# Fitting an antibody to the helical face of an ArnR1-like domain

How can an antibody cover exposed phenylalanines and leucines while accommodating the glutamates and lysines beside them? Nonpolar groups benefit from burial, whereas charges need water or a polar partner. This site on an ArnR1-like winged helix-turn-helix domain-containing protein, from a Candidatus Bathyarchaeota archaeon, presents both demands.

Target sequence: MSIEEPIMDAISRILSKLADGLDEDTVSSDNDSSKFIPILLRLGLLEIRRVGGRNVYVTSVRGKVLLEEYGSFKKSFSNIG

Starting antibody Fv: VH: EVQLVESGGGLIQPGGSLRLSCAASGLTSSRNVMSWVRQAPGKGLEWVSVIFSVGLPFYADSVKGRFTISRDNSKNTLYLQMNSLRAEDTAVYYCARHPPGDLSWGQGTLVTVSS VL: DIQMTQSPSSLSASVGDRVTITCQASQDISDYLNWYQQKPGKAPKLLIYDADNLKTGVPSRFSGSGSGTDFTFTISSLQPEDIATYYCQQIYDVPLTFGQGTRLEIK

Folding the sequences together gives this model.
């Protein structure tokens, strides 16, 4: 039995992977990515761009904000004066 | 310093609705994770919900479908819309602001659900 | 959901005693665990973050240790003002569950 990755870690990994965009074929060959793509699109965390007749999935500005915020959340606390 | 003040608590009958507010001041950024935590009288802390600045929310199973967390970043205000209230929702409700930096809690607002 | 089992549920100790409270997670949570102190009628207060980091301004008699599933919170020399209920919380994954709490009293 495998230990499941936290949902936010999975989301963070996928958003990081798609930061510079990947074509649809590369994305569909990854089972983890295909599981989360619909919800990430619905939430506006990913975008689809049409490039040369192909769909390219790329992390949106909102998705990049979430990545930074989640990273800070997981690092918990520092004294920021 | 960051300060959080909850409001909107009160006495309500089962099945009723309330909206809690949490006003935040002293924030240096709108990029923060905020949450609601509740505590039934004489009981422990129970996480209720969390929301990221982009509006992505998560909920405890006990409130999913009945409670909605939201935020208005222009007013630095966090909300909890509570519908279909039950007696077991009776608690002091705290809002909290999560890192980066200091974790801050409000002083709480009491919600009592009783006939 | 990640279950947090906190022990003991209540504890009496004398001023000057070493006090130990434990939390066990139902799965590996790395070091994503916080400890809180709550006095009656007050909001919780963060003492320890990420298992073993003392929050600035918190007295050095408080400490935390552990990673994975087993975590320990220690007060090296109990003071009268440490009467409170103590909670652990995992921040590894939603829902961000708390332990059941440990009520600490002075003998």
């Amino acid at each position: 039995m495998s230990i499941e990755e936290p949902i936010m870690d999975a989301i963070s990994r996928i958003l990081s992977k798609l930061a510079d965009g990947l074509d649809e074929d590369t994305v569909s060959s990854d089972n983890d990515s295909s599981k989360f793509i619909p919800i990430l699109l619905r939430l506006g965390l990913l975008e689809i761009r049409r490039v040369g007749g192909r769909n390219v999935y790329v992390t949106s500005v909102r998705g990049k904000v979430l990545l930074e915020e989640y990273g800070s959340f997981k690092k918990s606390f520092s004294n920021i004066g | 310093e960051v300060q959080l003040v909850e409001s909107g608590g009160g006495l309500i009958q089962p099945g009723g609705s309330l909206r809690l507010s949490c006003a935040a001041s002293g924030l240096t950024s709108s990029r923060n994770v905020m949450s609601w935590v509740r505590q039934a009288p004489g009981k422990g802390l129970e996480w209720v919900s969390v929301i990221f600045s982009v509006g992505l929310p998560f909920y405890a199973d006990s409130v999913k479908g009945r409670f909605t967390i939201s935020r208005d970043n222009s007013k630095n205000t966090l909300y909890l819309q509570m519908n279909s209230l039950r007696a077991e929702d009776t608690a002091v409700y705290y809002c909290a602001r999560h890192p980066p930096g200091d974790l801050s809690w409000g002083q709480g607002t009491l919600v009592t659900v009783s006939s | 959901d990640i279950q947090m089992t906190q022990s003991p549920s209540s504890l009496s100790a004398s001023v000057g005693d070493r006090v130990t409270i434990t939390c066990q997670a139902s799965q590996d949570i790395s070091d994503y665990l916080n400890w809180y102190q709550q006095k009656p009628g007050k909001a919780p207060k963060l003492l320890i973050y990420d298992a073993d980091n003392l929050k600035t301004g918190v007295p050095s008699r408080f400490s935390g240790s552990g990673s994975g599933t087993d975590f320990t919170f220690t007060i090296s020399s109990l003071q009268p003002e440490d009467i409170a209920t103590y909670y652990c919380q995992q921040i590894y994954d939603v829902p961000l569950t708390f332990g059941q709490g440990t009520r600490l009293e002075i003998k």

All structures and binding outcomes here are computer predictions, not measurements. Antibody residues carry H: for the heavy chain or L: for the light chain, and unprefixed residues belong to the target. Numbering runs sequentially along each chain rather than following an antibody scheme.

At the start, CDR-H2 lies against Met8, Leu66 and Glu69, CDR-H3 follows the helix from Ser72 to Phe77, and the light chain reaches Pro6, Lys74 and Phe77.

## H:R31H + H:F52N + H:D102Q + L:I91H

H:Arg31 forms a salt bridge with Glu68, while H:Phe52 nestles among Met8, Leu66, Glu69 and Tyr70. H:Asp102 grazes Phe77, and L:Ile91 skims Phe73, Lys74 and Ser76. The variant is predicted to diminish binding sharply relative to the start. No reliable pose emerges, but giving up both a charge pair and a well-surrounded aromatic ring is a plausible cause.

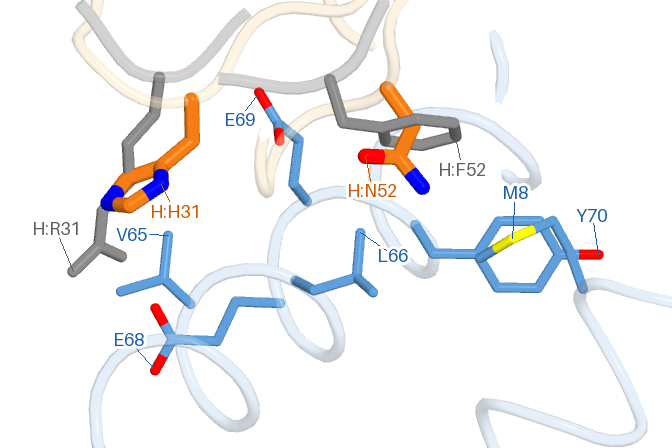
H:F52N and H:R31H are overlaid on the earlier pose near Met8, Leu66, Glu68 and Tyr70, with old side chains gray, new ones orange and target residues blue. Each close-up shows one of several predicted models, with close polar atoms joined by dashes; only those that persist from model to model count as bonds in the text.

## H:D102N + H:L103V

H:Asp102 and H:Leu103, in CDR-H3, only brush Phe77. Removing the charge of one and shortening the other leaves predicted binding essentially unchanged, so the start remains the running best. Neither new residue holds a contact, and H:Pro99 and L:Leu46 also slip off Phe77. The contacts do not explain why these losses cost so little.

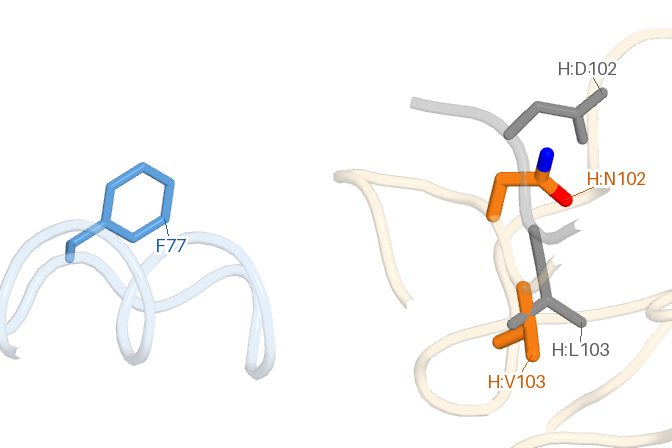
H:D102N and H:L103V are shown with Phe77.

## H:P99L + L:Y49H + L:T56I + L:Y92A

H:Pro99 and the framework residue L:Tyr49 rest against Ser76 and Phe77. L:Tyr92 covers Pro6 and makes a backbone hydrogen bond to Lys74, while L:Thr56 has no lasting contact. Together, the substitutions are predicted to diminish binding. The variant cannot be placed with confidence, though shrinking both tyrosines may uncover nonpolar target surface.

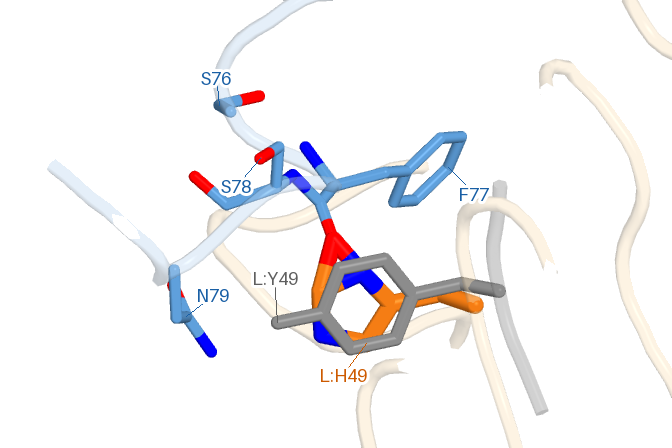
L:Y49H appears beside Ser76, Phe77, Ser78 and Asn79.

## H:S53Q + L:D50K

H:Ser53 in CDR-H2 hydrogen-bonds to Glu69 through both backbone and hydroxyl, and L:Asp50 in CDR-L2 lies at the fringe of Lys74, Lys75 and Ser76. This pair is predicted to diminish binding. With the pose uncertain, the reasons are conjecture: glutamine may be too long to reproduce serine's bond, and the new lysine may repel the target's lysines.

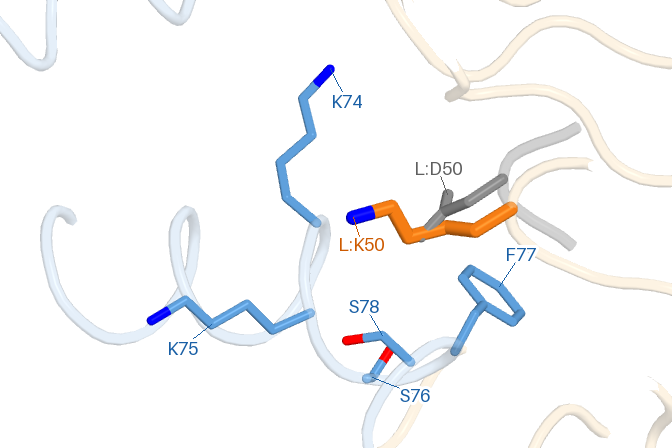
L:D50K is drawn with the stretch from Lys74 to Ser78.

## H:H98F

H:His98 in CDR-H3 leans on Phe73. Phenylalanine is predicted to leave binding about where it was, and is not carried forward. The new ring meets Phe73 too, suggesting that a flat surface matters more here than histidine's polar nitrogens.

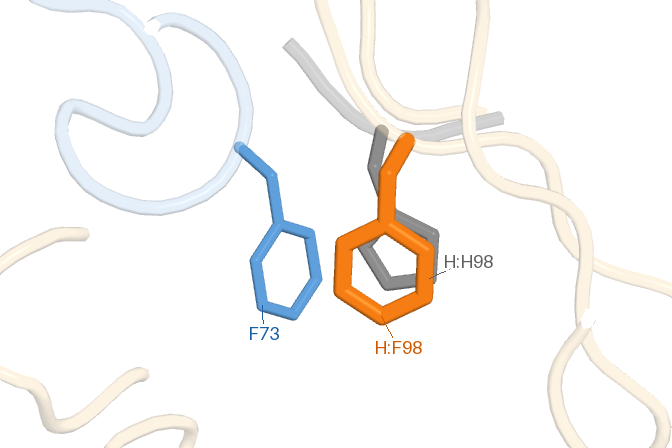
H:H98F is shown next to Phe73.

## H:P99N + L:Y92S

H:Pro99 contacts Ser76 and Phe77, while L:Tyr92 in CDR-L3 engages Pro6 and Lys74. Making both residues small and polar is predicted to diminish binding. The modelled complex is unreliable, but asparagine and serine probably offer poor replacements for the packing surfaces of the rings, and losing proline may loosen CDR-H3.

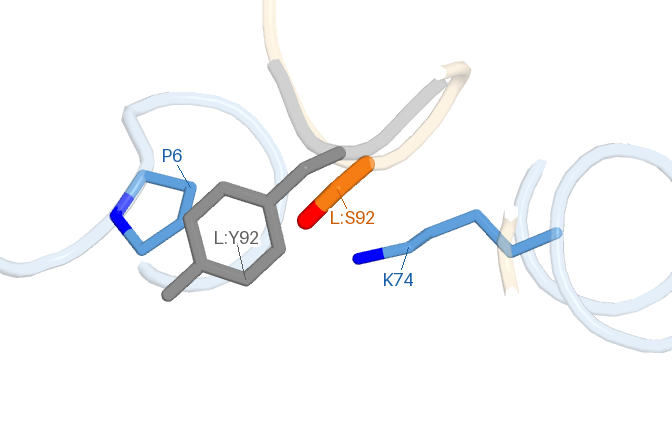
L:Y92S appears with Pro6 and Lys74.

## H:V54W + L:N34Q

H:Val54 fits among Leu45, Arg62, Val65 and Leu66, with a backbone hydrogen bond to Arg62. L:Asn34 in CDR-L1 just reaches Ser76. The prediction is diminished binding, with no trustworthy pose. Tryptophan may be too broad for valine's niche, although the glutamine could also contribute.

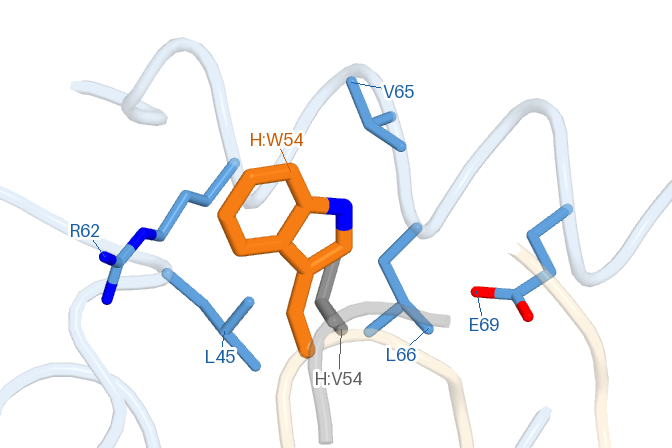
H:V54W is shown among Leu45, Arg62, Val65 and Leu66.

## H:G55Q + L:V94I

Neither H:Gly55 in CDR-H2 nor L:Val94 in CDR-L3 touches the target consistently. The variant is predicted to boost binding and becomes the running best. H:Gln55 still has no partner, while the longer L:Ile94 grazes Met8. A little extra nonpolar contact may help, but so faint a touch hardly explains the gain.

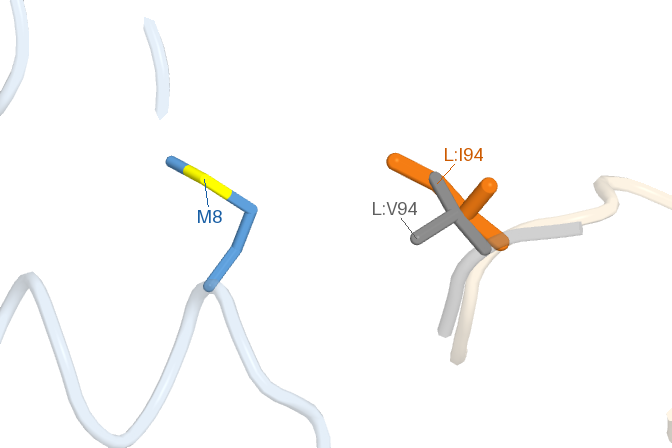
L:V94I is drawn beside Met8.

## H:S53R + H:P100T + H:G101E + L:Y92W

H:Ser53 bonds to Glu69, H:Pro100 sits on Ser72, H:Gly101 skims Phe77 and Ser78, and L:Tyr92 meets Pro6 and Lys74. Replacing them is predicted to diminish binding greatly, and no dependable structure results. Arginine complements Glu69 in charge but may not fit where serine does. Exchanging proline and glycine together could also reshape CDR-H3.

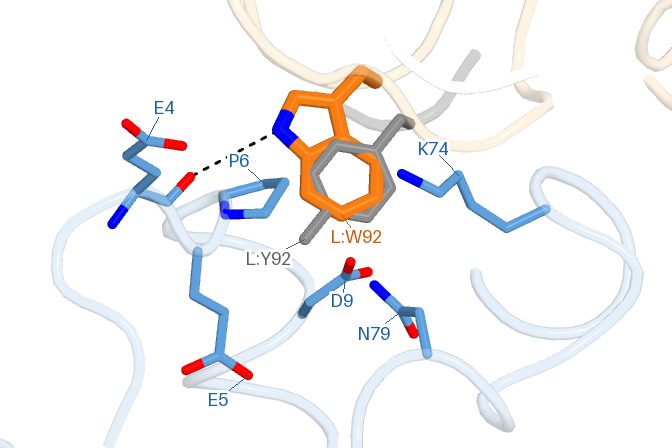
L:Y92W appears near Glu4, Pro6, Asp9 and Lys74.

## L:N34L

In the running best, L:Asn34 makes no persistent contact. Leucine alone is predicted to boost binding, and it is kept. L:Leu34 presses against Phe77, and L:Ile91 now settles on Phe73. The likely benefit is a hydrocarbon neighbor for the target's phenyl ring in place of an amide, which is costly to shield from water.

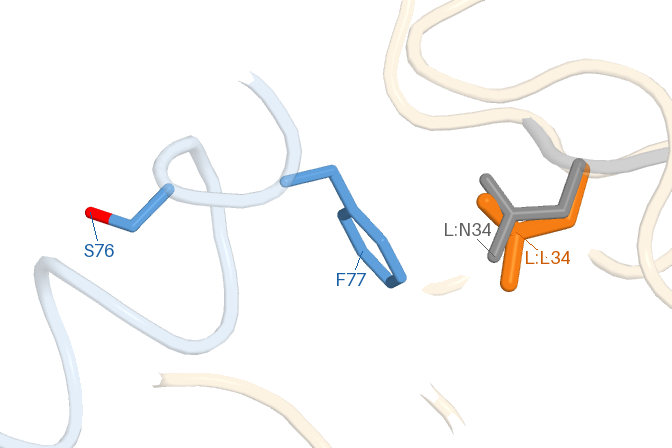
L:N34L is shown with Ser76 and Phe77.

## H:V33G + H:F58W + L:I91L + L:Y92L

H:Val33 touches Glu69 and Phe73, H:Phe58 touches Met8, L:Ile91 spans Phe73 and Phe77, and L:Tyr92 engages Pro6 and Lys74. This combination is predicted to diminish binding. H:Trp58 spreads across Ile7, Met8 and Ile11, but the other new residues make only glancing contacts, and L:Leu34 loses Phe77. Looser packing around the target's phenylalanines probably outweighs anything the larger ring adds.

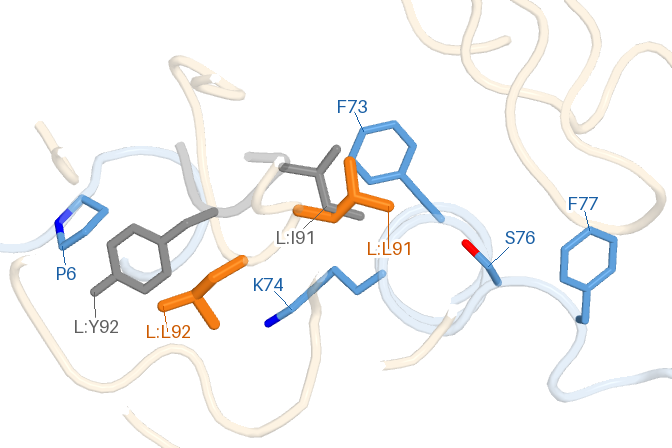
L:Y92L and L:I91L are drawn with Pro6, Phe73, Lys74 and Phe77.

## H:R31P + L:Y32D + L:L34N + L:D93V

H:Arg31 lies along Val65 and pairs with Glu68. L:Tyr32 rests on Lys74, L:Leu34 on Phe77 and L:Asp93 on Pro6. Binding is predicted to diminish with these substitutions. L:Asp32 gains a salt bridge to Lys74 and L:Val93 retains Pro6, but H:Pro31 gives up Glu68 and L:Asn34 gives up Phe77. The new charge pair apparently cannot repay those losses, consistent with the earlier result for leucine alone.

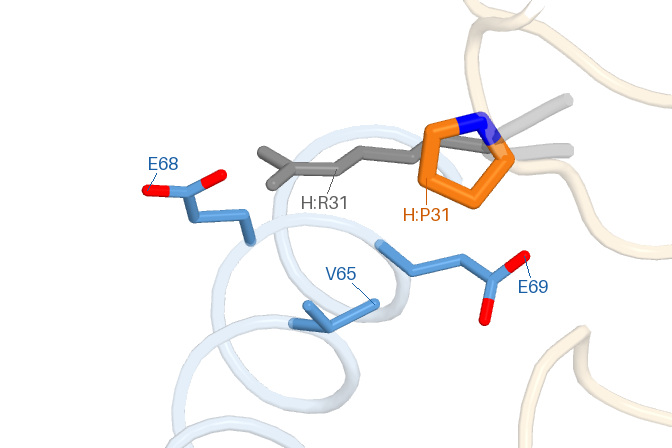
H:R31P appears beside Val65, Glu68 and Glu69.

## H:V54I + L:L54T

H:Val54 contacts Arg62, Val65 and Leu66, whereas L:Leu54 in CDR-L2 has no regular target partner. A boost in binding is predicted, and both substitutions join the running best. H:Ile54 keeps the same neighbors and the backbone bond to Arg62, while L:Ile91 gains a backbone hydrogen bond to Lys74. Isoleucine's extra carbon may fill the niche more snugly, but neither substitution is tested alone.

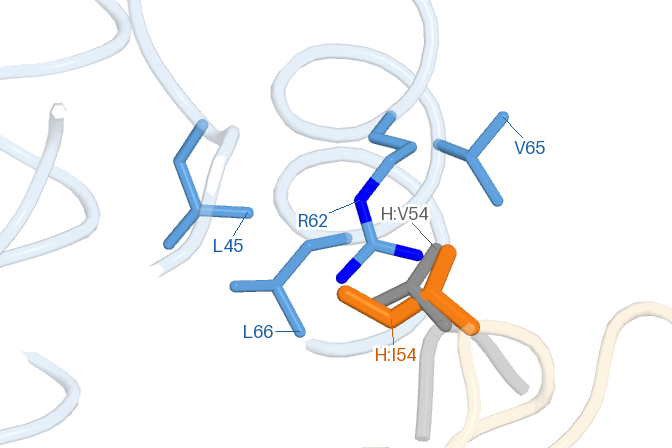
H:V54I is shown among Leu45, Arg62, Val65 and Leu66.

## H:I54W + H:P99S

H:Ile54 occupies that same niche, and H:Pro99 lies against Ser76 and Phe77. The variant is predicted to diminish binding severely. H:Trp54 still touches Arg62 and Val65 but loses Leu66 and the backbone bond, while H:Ser99 merely brushes Ser72. Both tryptophan variants at this position fare poorly, suggesting a size limit, though each carries another substitution.

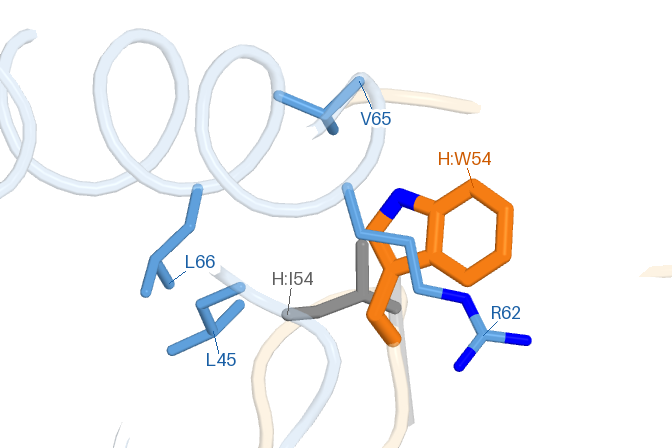
H:I54W is drawn with Leu45, Arg62, Val65 and Leu66.

## H:S53H + L:L96I

H:Ser53 holds Glu69 by backbone and side chain, and L:Leu96 in CDR-L3 abuts Phe73. These substitutions are predicted to diminish binding by a wide margin. L:Ile96 preserves the Phe73 contact, but H:His53 keeps only the backbone bond. The missing hydroxyl is the likelier cause, since a carboxylate in an interface depends on well-placed hydrogen-bond donors.

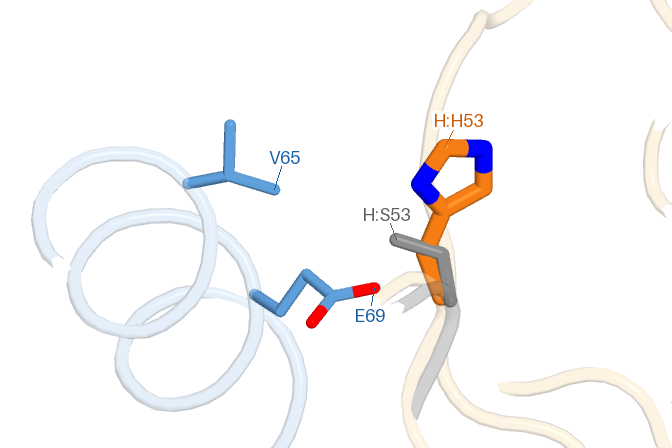
H:S53H appears with Val65 and Glu69.

## L:D50G + L:N53K + L:I91T + L:P95R

L:Asp50 now forms a salt bridge with Lys75, and L:Ile91 touches Phe73 while its backbone bonds to Lys74. L:Asn53 and L:Pro95 lack stable contacts. The set is predicted to boost binding and is adopted.

L:Thr91 keeps the Lys74 bond and rests on Phe77. L:Gly50 gives up the salt bridge and grazes Phe77, L:Lys53 grazes Ser78, and L:Arg95 finds no steady partner. Elsewhere, L:Gln27 and L:Tyr49 gain hydrogen bonds to the backbones of Glu4 and Ile80, respectively, and H:Phe58 reaches Ile7. The benefit may come from the light chain settling differently, and no single substitution can take the credit.

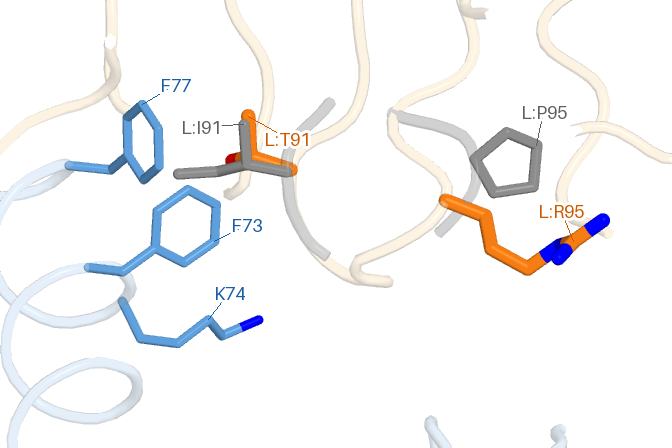
L:I91T and L:P95R are shown with Phe73, Lys74 and Phe77.

## The resulting design

This last variant is the best overall, with a confidently modelled interface and predicted binding far stronger than at the start. It carries H:V54I + H:G55Q + L:N34L + L:D50G + L:N53K + L:L54T + L:I91T + L:V94I + L:P95R.

Final sequence: VH: EVQLVESGGGLIQPGGSLRLSCAASGLTSSRNVMSWVRQAPGKGLEWVSVIFSIQLPFYADSVKGRFTISRDNSKNTLYLQMNSLRAEDTAVYYCARHPPGDLSWGQGTLVTVSS VL: DIQMTQSPSSLSASVGDRVTITCQASQDISDYLLWYQQKPGKAPKLLIYGADKTKTGVPSRFSGSGSGTDFTFTISSLQPEDIATYYCQQTYDIRLTFGQGTRLEIK

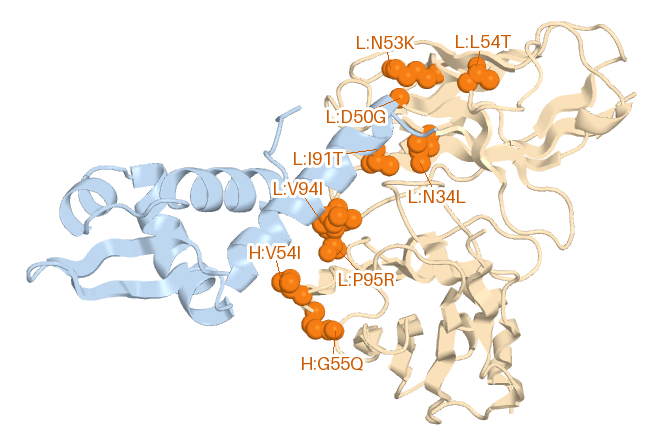
The whole final complex shows the target in pale blue, the antibody in pale orange and side chains that differ from the start as orange spheres.

## What this target wants from a binder

The predictions favor close nonpolar cover for Phe73 and Phe77. The clearest evidence is for L:Leu34 against Phe77, which is also met by H:Pro99, L:Tyr49 and L:Thr91. Against Phe73, either histidine or phenylalanine serves at H:98. Around Met8 and Leu66, the favored design uses aromatic H:Phe52 and H:Phe58 with medium aliphatic side chains at H:54, H:56 and L:94.

Among the polar contacts, the predictions favor keeping the small hydroxyl of H:Ser53 at Glu69 and the positive charge of H:Arg31 at Glu68. They also favor L:Tyr92, which covers Pro6 while its backbone bonds to Lys74. The salt bridge to Lys75 appears dispensable.

The cautions come from combined substitutions and are therefore less certain. The predictions argue against larger residues at H:53, tryptophan at H:54, replacing H:Pro99 or L:Tyr92, and trading well-packed rings for small polar side chains.